User: The target is AMP-binding enzyme C-terminal domain-containing protein: MILSSGFNVYPREIDEVMYTHPKVLRACAVGVPDEKRGESVKLFIVLKPGATMTESEAIDYCKVRLSAYKVPKYVEFIDELPLTAIGKPDRKVLKQRELEKLKS

The starting antibody Fv, numbered sequentially along each chain, is: VH: EVQLVQSGAEVKKPGESLNISCKASGYSFTDHDIAWVRQLPGKGLEWMGIILLRISITRYSPSFQGQVTISADKSISTAYLQWRSLKASDSAVYYCARLKLSNGGSDLWGRGTLVTVSS VL: QSVLTQPPSVSGAPGQRVTISCAGSSSNIGAGDDVYWYQQLPGTAPKLLIYGNNKRPSGVPDRFSGSKSGTSASLAITGLQAEDEADYYCQSDGSSPNAEIVFGTGTKVTVL

A model of the two together, with the target as the first chain:
Amino acid sequence: MILSSGFNVYPREIDEVMYTHPKVLRACAVGVPDEKRGESVKLFIVLKPGATMTESEAIDYCKVRLSAYKVPKYVEFIDELPLTAIGKPDRKVLKQRELEKLKS
Amino acid sequence: EVQLVQSGAEVKKPGESLNISCKASGYSFTDHDIAWVRQLPGKGLEWMGIILLRISITRYSPSFQGQVTISADKSISTAYLQWRSLKASDSAVYYCARLKLSNGGSDLWGRGTLVTVSS
Amino acid sequence: QSVLTQPPSVSGAPGQRVTISCAGSSSNIGAGDDVYWYQQLPGTAPKLLIYGNNKRPSGVPDRFSGSKSGTSASLAITGLQAEDEADYYCQSDGSSPNAEIVFGTGTKVTVL
């Protein structure tokens, strides 16, 4: 659960939208600290081999499919997601990495 | 129609090999994952393992590691559960289930394959 | 070993509310694992009832609700109906680094 501007945002709902995109291999939304919102949504995307996408394209894809408060503020493209023991995207590892970036 | 069609019931003897199948239709096979679940007679559900079809990775419950092999043939949208040497204790119903990537739940199930292993 | 413990059975009259507990641990539910619930009618395959702790798939009546608190989860059935007589299983998603994916021990719901 991500708490953004007083709204509860369920990160799998954002992932669900991104999984409909033909270029997307994996997606994982997490909450990151935000001074104005409490948290904001950061979306991590792994693209299919040979595919390209910009941050604006990913955000626009979400805008037409999600309520405004659920739309990611940030998008990062990565080569692979950290995985849990059962092979699902590990939101906790991603969130922890983002928190450590903010401490520097 | 969106469905998982499992191979038919099997009657086997201890020591025999077995390969049961789970054919997906009505959706893009590699967009979701396939899990295998065992149900012993009169008992609850046991998670056996999963194949992550988008990235071709297989993971097993520790209880089933080395006991079975999970695989898939993407060209025919089919997942498999395989034994090299069956035991009487393998008598059970085996389900395949799709894990929908977006919600992480097993939202589509096969009807199950009854495996009976007896001498 | 991680275990999700459920009561073996619960019962209620038609129209009543029943709850099914799913007791986990600090290493699964308490570490933030999502909880799923499955309904298994006699002689049939399981059906997804709740995902993501408290969300219902399309077609699941709103009289089914899930919650999670601390190391435990709960499924509530309000307005109990005869068709709700089934076995119910919770499941953690194994999202924690050392968590195993397991089904709960199962609960038979009886409608009196």

Reply: Every structure here, and every judgment that binding rises, falls or holds, is computed rather than measured.

User: Heavy-chain N103, in CDR-H3, only grazes target R12. Does N103D strengthen binding?

Reply: Yes, predicted binding strengthens, and this becomes the working design. The aspartate forms a salt bridge with target R12 and a backbone hydrogen bond to K88. Closer engagement of these basic residues probably outweighs the loss of heavy-chain S102's packing on target E16.

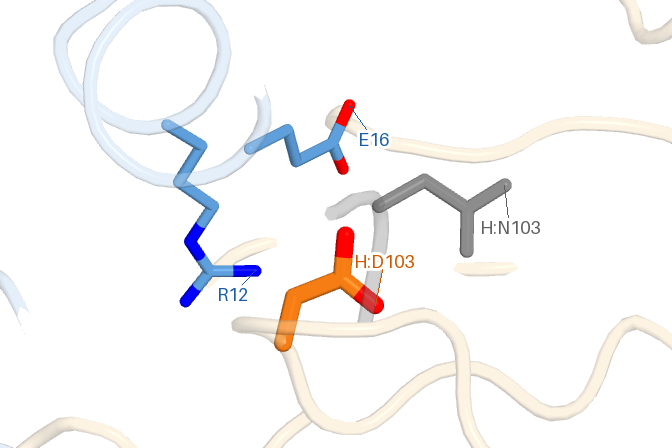
Heavy-chain N103D, with the old binder overlaid on the new pose, shows the old side chain in gray, the new in orange, and target R12 and E16 in blue. Here and below, any dashes link polar atoms that lie close in one sampled model; the text goes by what most predictions agree on, which may be fewer bonds.

User: Light-chain K55 rests against target Y10. Were the binder to carry K55L, how would it fare?

Reply: Likely worse, so lysine stays. Leucine packs on target R12 instead, perhaps a poorer partner for a purely hydrophobic side chain. Heavy-chain R54 also loses its hydrogen bond to target Y19's backbone, although heavy-chain D31 gains a salt bridge with target K48.

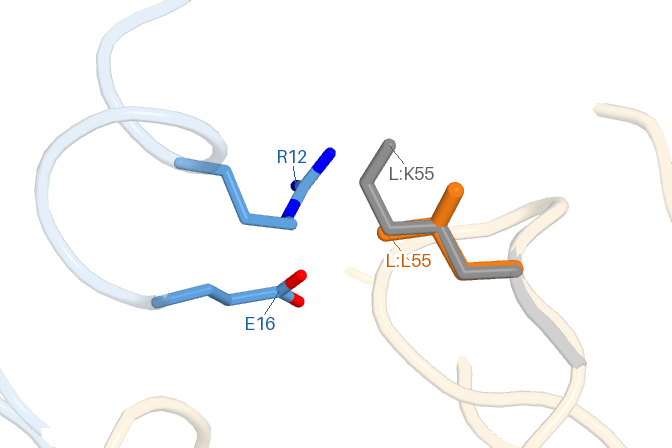
Light-chain K55L appears near target R12 and E16, with the old binder overlaid on the new pose.

User: Heavy-chain I57 has no steady contact, heavy-chain S102 lies against target Y19, and light-chain I101 against target I86. What's the verdict on heavy-chain I57L/S102T with light-chain I101M?

Reply: Favorable: predicted binding is stronger, and all three carry forward. Leucine brushes target L83 and G87, methionine keeps I86, and threonine spreads across D15, E16 and Y19. Threonine's extra methyl may fit that helix better, but no mutation is tested separately.

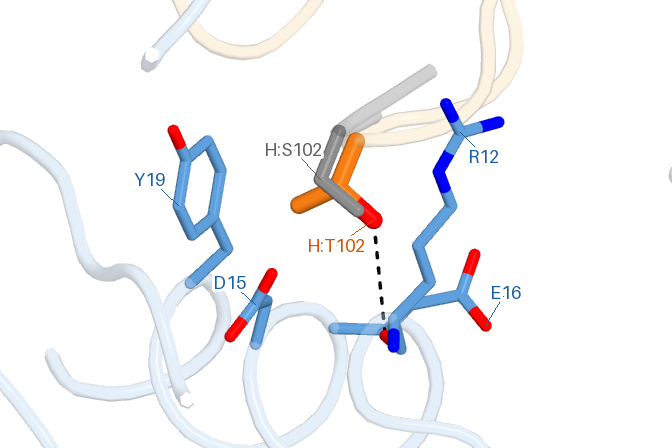
Heavy-chain S102T is shown with target R12, D15, E16 and Y19.

User: Heavy-chain L52, in CDR-H2, sits against target G87. Could L52F weaken the interaction?

Reply: Yes, it likely weakens it greatly, and leucine stays. No reliable pose emerges. Glycine lets a partner approach the backbone closely, and a rigid ring may not fit where leucine does.

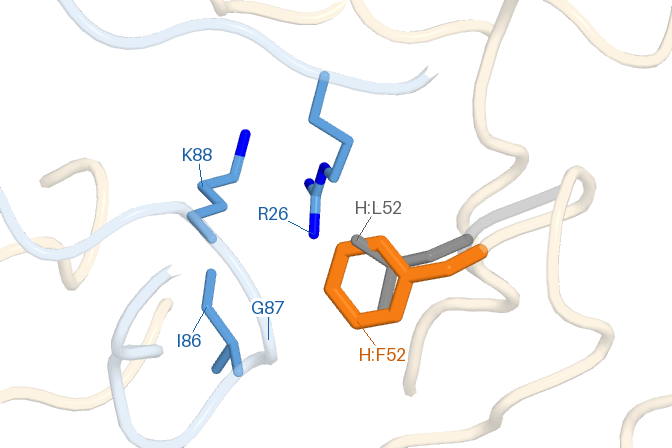
Heavy-chain L52F is overlaid on the earlier pose near target R26, I86, G87 and K88.

User: Light-chain D34 forms a salt bridge with target R12, and light-chain S95 skims target T84. Is light-chain D34S/S95K with heavy-chain L52V, at the G87 contact, harmful or helpful?

Reply: Very harmful in the prediction, so the set is dropped. The complex cannot be placed with confidence. Valine's shorter reach, the missing acid or a new positive charge near basic target residues could each contribute.

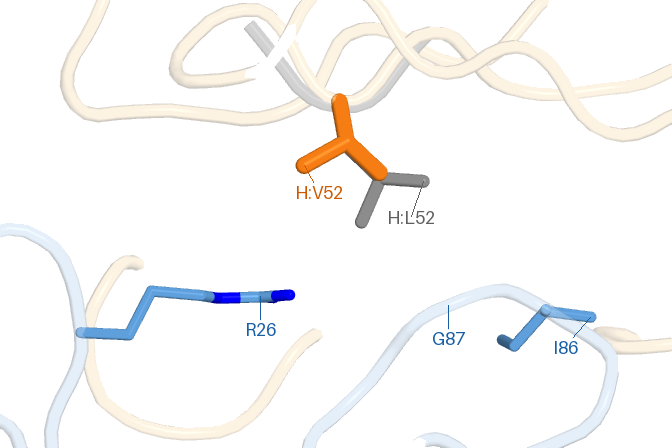
Heavy-chain L52V is overlaid on the earlier pose near target R26, I86 and G87.

User: Heavy-chain I55 covers target L25 and R26, heavy-chain L101 meets target Y19, and heavy-chain T102 spans target D15, E16 and Y19. Where does I55T/L101Y/T102I land relative to the working design?

Reply: Far below it in the prediction, and nothing is kept. Without a dependable pose, the cause is unclear. Tyrosine may crowd target Y19, while isoleucine removes a hydroxyl beside acidic residues.

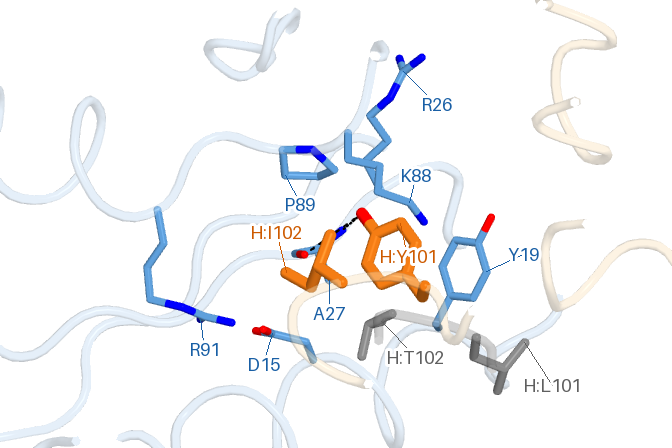
Heavy-chain T102I/L101Y is shown with target residues including D15, Y19 and K88.

User: Heavy-chain R54 hydrogen-bonds to the backbone of target Y19, V24 and L25, and leans on Y19. Does R54M strengthen binding?

Reply: No, predicted binding gets much weaker, so arginine stays. The pose becomes uncertain. Methionine is long but cannot donate side-chain hydrogen bonds, which suggests that arginine's hold on the backbone anchors this loop.

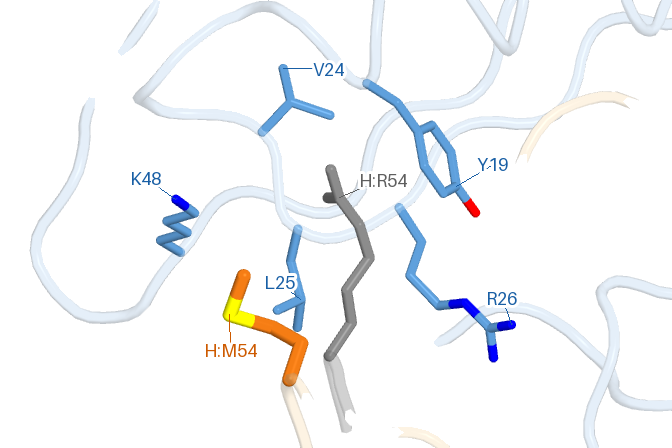
Heavy-chain R54M is overlaid on the earlier pose near target Y19, V24, L25, R26 and K48.

User: Light-chain P97 just reaches target A85. Were the binder to carry light-chain P97W with heavy-chain L52I/I55V, where it meets target G87, L25 and R26, how would it fare?

Reply: Likely far worse, and the working design stands. There is no trustworthy pose to inspect. Isoleucine's different branching may spoil the fit at target G87, but shortening heavy-chain 55 or swapping a loop proline for bulky tryptophan could matter too.

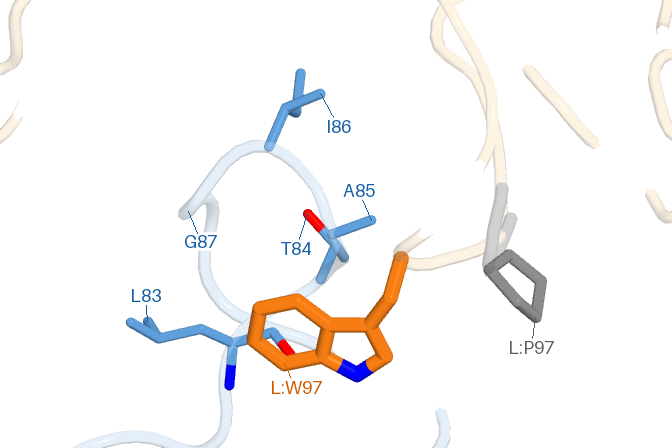
Light-chain P97W is overlaid on the earlier pose near target L83, T84, A85, I86 and G87.

User: Heavy-chain L99 makes only glancing contact with target K88. What's the verdict on L99V?

Reply: Unfavorable: predicted binding is weaker, so leucine remains. The pose shifts, bringing heavy-chain V99, W47 and I50 onto target I86 and pairing light-chain D33 with target K92. However, heavy-chain R59 loses target A85 and I86, and heavy-chain I55 loses target R26. Leucine may help position the loops despite its slight contact.

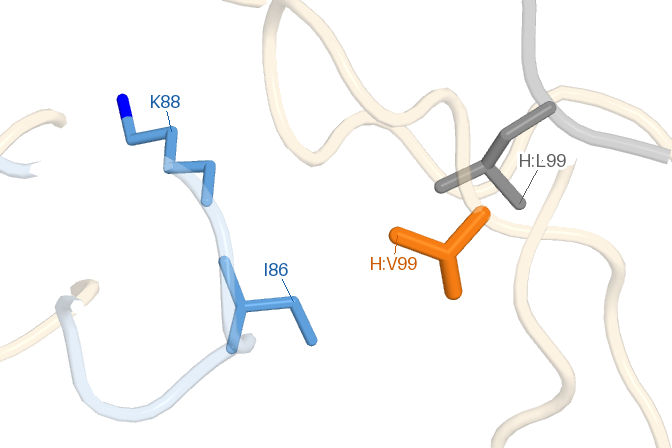
Heavy-chain L99V is shown with target I86 and K88.

User: Light-chain E100, in CDR-L3, brushes target I86. Could E100G weaken the interaction?

Reply: Unlikely; it is predicted to strengthen it, and joins the working design. Glycine only skims target A85 and I86, but heavy-chain W47 and I50 now pack on I86, and heavy-chain K100 gains a backbone hydrogen bond to target K88. Light-chain D93 loses its salt bridge with target R12. Removing a charged side chain may let hydrophobic I86 settle deeper.

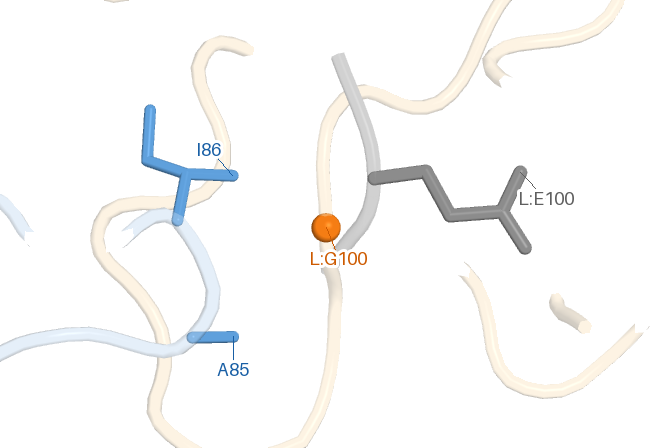
Light-chain E100G is shown with target A85 and I86.

User: Heavy-chain I50 packs on target I86, heavy-chain L101 on target Y19, and heavy-chain D103 pairs with target R12; the latter two also make backbone hydrogen bonds to target K88. Is I50V/L101I/D103Y harmful or helpful?

Reply: Neither; it is predicted to be roughly neutral and is not adopted. The packing and backbone bonds at these positions survive, but tyrosine rests on target R12 without a salt bridge. Heavy-chain T102 gains a backbone bond to target R12, while its contact with D15 and light-chain contacts with target K92 and I86 fall away. The charge at heavy-chain 103 seems replaceable, at least in this combination.

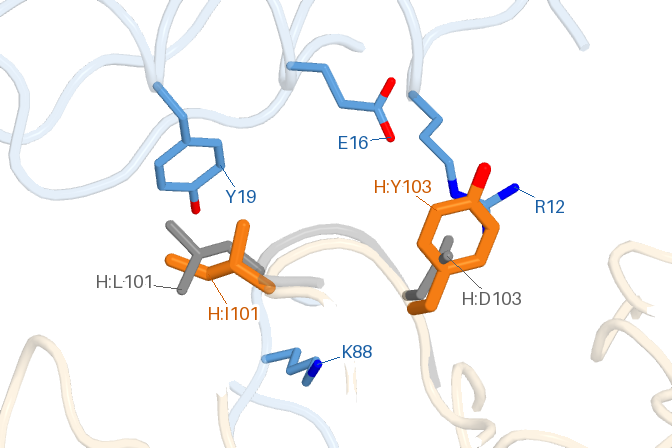
Heavy-chain D103Y/L101I is shown with target R12, E16, Y19 and K88.

User: Heavy-chain I55 lies on target L25 and R26, while heavy-chain G104 grazes target I86 and light-chain M101 packs on it. Where does heavy-chain I55Q/G104T with light-chain M101I land?

Reply: Above the working design in the prediction, so it takes over. Glutamine keeps the packing and adds a hydrogen bond to target L25's backbone. Threonine and the restored isoleucine both pack on target I86. The new bond and fuller enclosure plausibly help, though their shares are unknown.

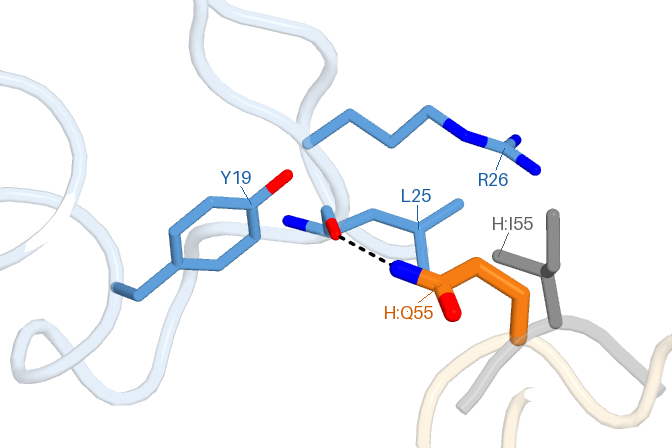
Heavy-chain I55Q is shown with target Y19, L25 and R26.

User: Heavy-chain Q55 and T104 hold those contacts, and light-chain D93 again pairs with target R12. Does heavy-chain Q55I/T104R with light-chain D93E strengthen binding?

Reply: No, predicted binding gets much weaker, and the set is discarded. Isoleucine keeps only packing on target L25. Arginine packs on target I86 and bonds to its backbone, while glutamate bridges R12 and K88. Yet heavy-chain D33 and K100 lose target K88, and heavy-chain I50 loses target I86. The longer side chains may disrupt an already close fit.

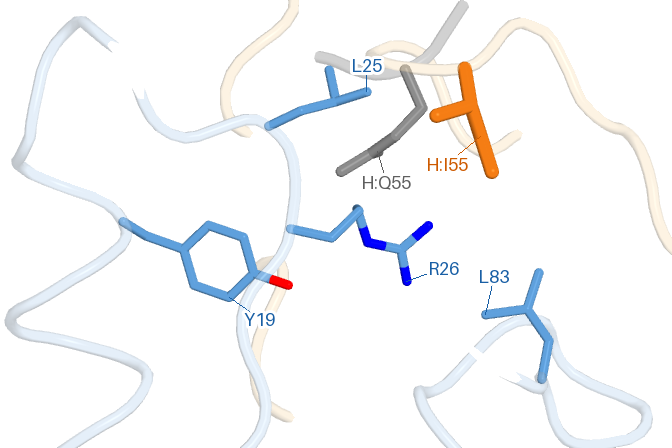
Heavy-chain Q55I is shown with target Y19, L25, R26 and L83.

User: Light-chain D33 forms a salt bridge with target K92. Were the binder to carry D33E, how would it fare?

Reply: Likely on par, so aspartate stays. Glutamate only grazes target K92, suggesting that this particular salt bridge contributes little.

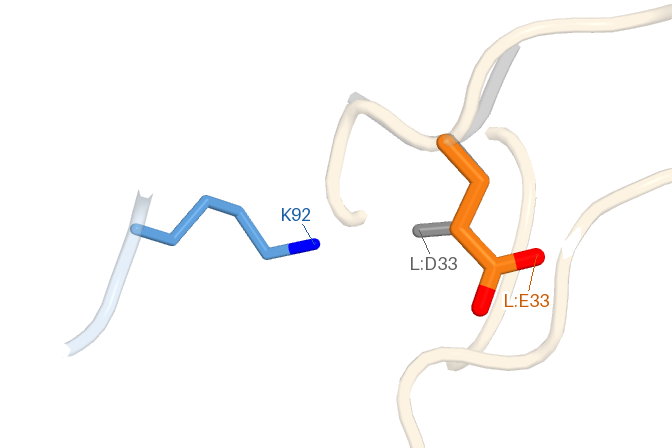
Light-chain D33E is shown with target K92.

User: Heavy-chain L99 skims target K88, and heavy-chain L101 contacts target Y19 and K88. What's the verdict on heavy-chain L99E/L101Y with light-chain D33K, at the K92 bridge?

Reply: Unfavorable: predicted binding is much weaker, and none is retained. Glutamate pairs with target K88 and lysine with target D90. Tyrosine keeps target Y19 but loses the backbone bond to K88. Heavy-chain T104 leaves target I86, and heavy-chain R54 bonds to target H21's backbone but nears the like-charged K48. The new salt bridges apparently cannot offset the disturbed fit.

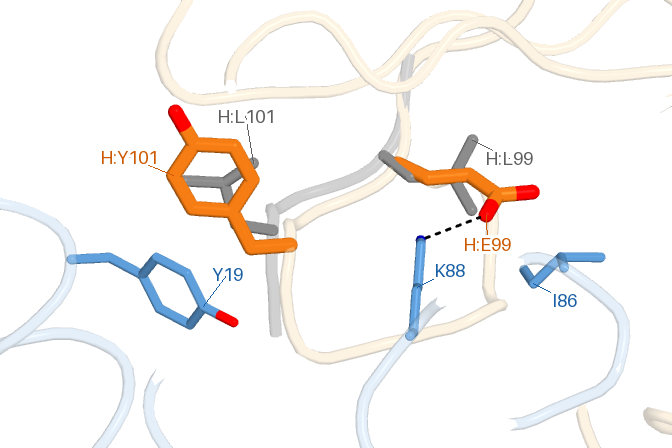
Heavy-chain L101Y/L99E is shown with target Y19, I86 and K88.

User: Heavy-chain T102 packs along target D15, E16 and Y19 and hydrogen-bonds to E16, heavy-chain L101 holds target Y19 and K88, and light-chain P97 brushes target A85. Could heavy-chain L101Y/T102R with light-chain P97L weaken the interaction?

Reply: Yes, it likely weakens it greatly, leaving the working design unchanged. No convincing pose forms. Two larger neighbors may overcrowd the target helix. Every variant containing L101Y fares badly, though it is never tested alone.

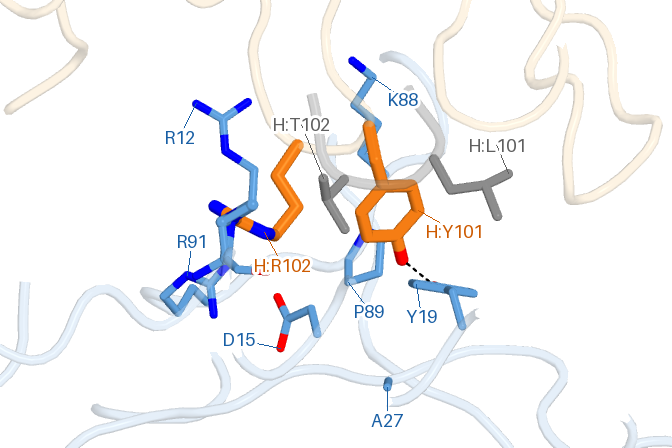
Heavy-chain T102R/L101Y is shown with target residues including R12, D15, Y19 and K88.

User: Which design is best overall, and what does this target want?

Reply: The best carries heavy-chain I55Q/I57L/S102T/N103D/G104T and light-chain E100G, and is predicted to bind far better than the start: VH: EVQLVQSGAEVKKPGESLNISCKASGYSFTDHDIAWVRQLPGKGLEWMGIILLRQSLTRYSPSFQGQVTISADKSISTAYLQWRSLKASDSAVYYCARLKLTDTGSDLWGRGTLVTVSS VL: QSVLTQPPSVSGAPGQRVTISCAGSSSNIGAGDDVYWYQQLPGTAPKLLIYGNNKRPSGVPDRFSGSKSGTSASLAITGLQAEDEADYYCQSDGSSPNAGIVFGTGTKVTVL

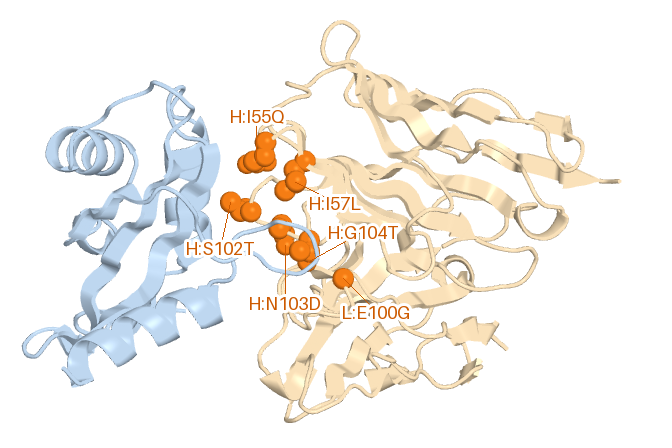
The final complex shows the target in pale blue, the binder in pale orange and the changed side chains as orange spheres.

The predictions favor a snug, largely hydrophobic pocket for target I86, lined by heavy-chain W47, I50, R59 and T104 and light-chain I101, with glycine at light-chain 100. They favor leucine at heavy-chain 52 against target G87, and hydrogen-bond donors, heavy-chain R54 and Q55, for the backbone around target V24 and L25. Against the helix bearing target E16 and Y19, an aliphatic residue at heavy-chain 101 and threonine at 102 do well.

Acids complement the basic patch: heavy-chain D103 and light-chain D34 and D93 meet target R12, and heavy-chain D33 meets target K88. Some salt bridges appear dispensable, notably the one to target K92.

The predictions argue against heavy-chain L52F, R54M and L99V and light-chain K55L, each unfavorable alone. Less certainly, they discourage bulky additions in CDR-H3 and new salt bridges that come at the expense of existing packing and backbone bonds.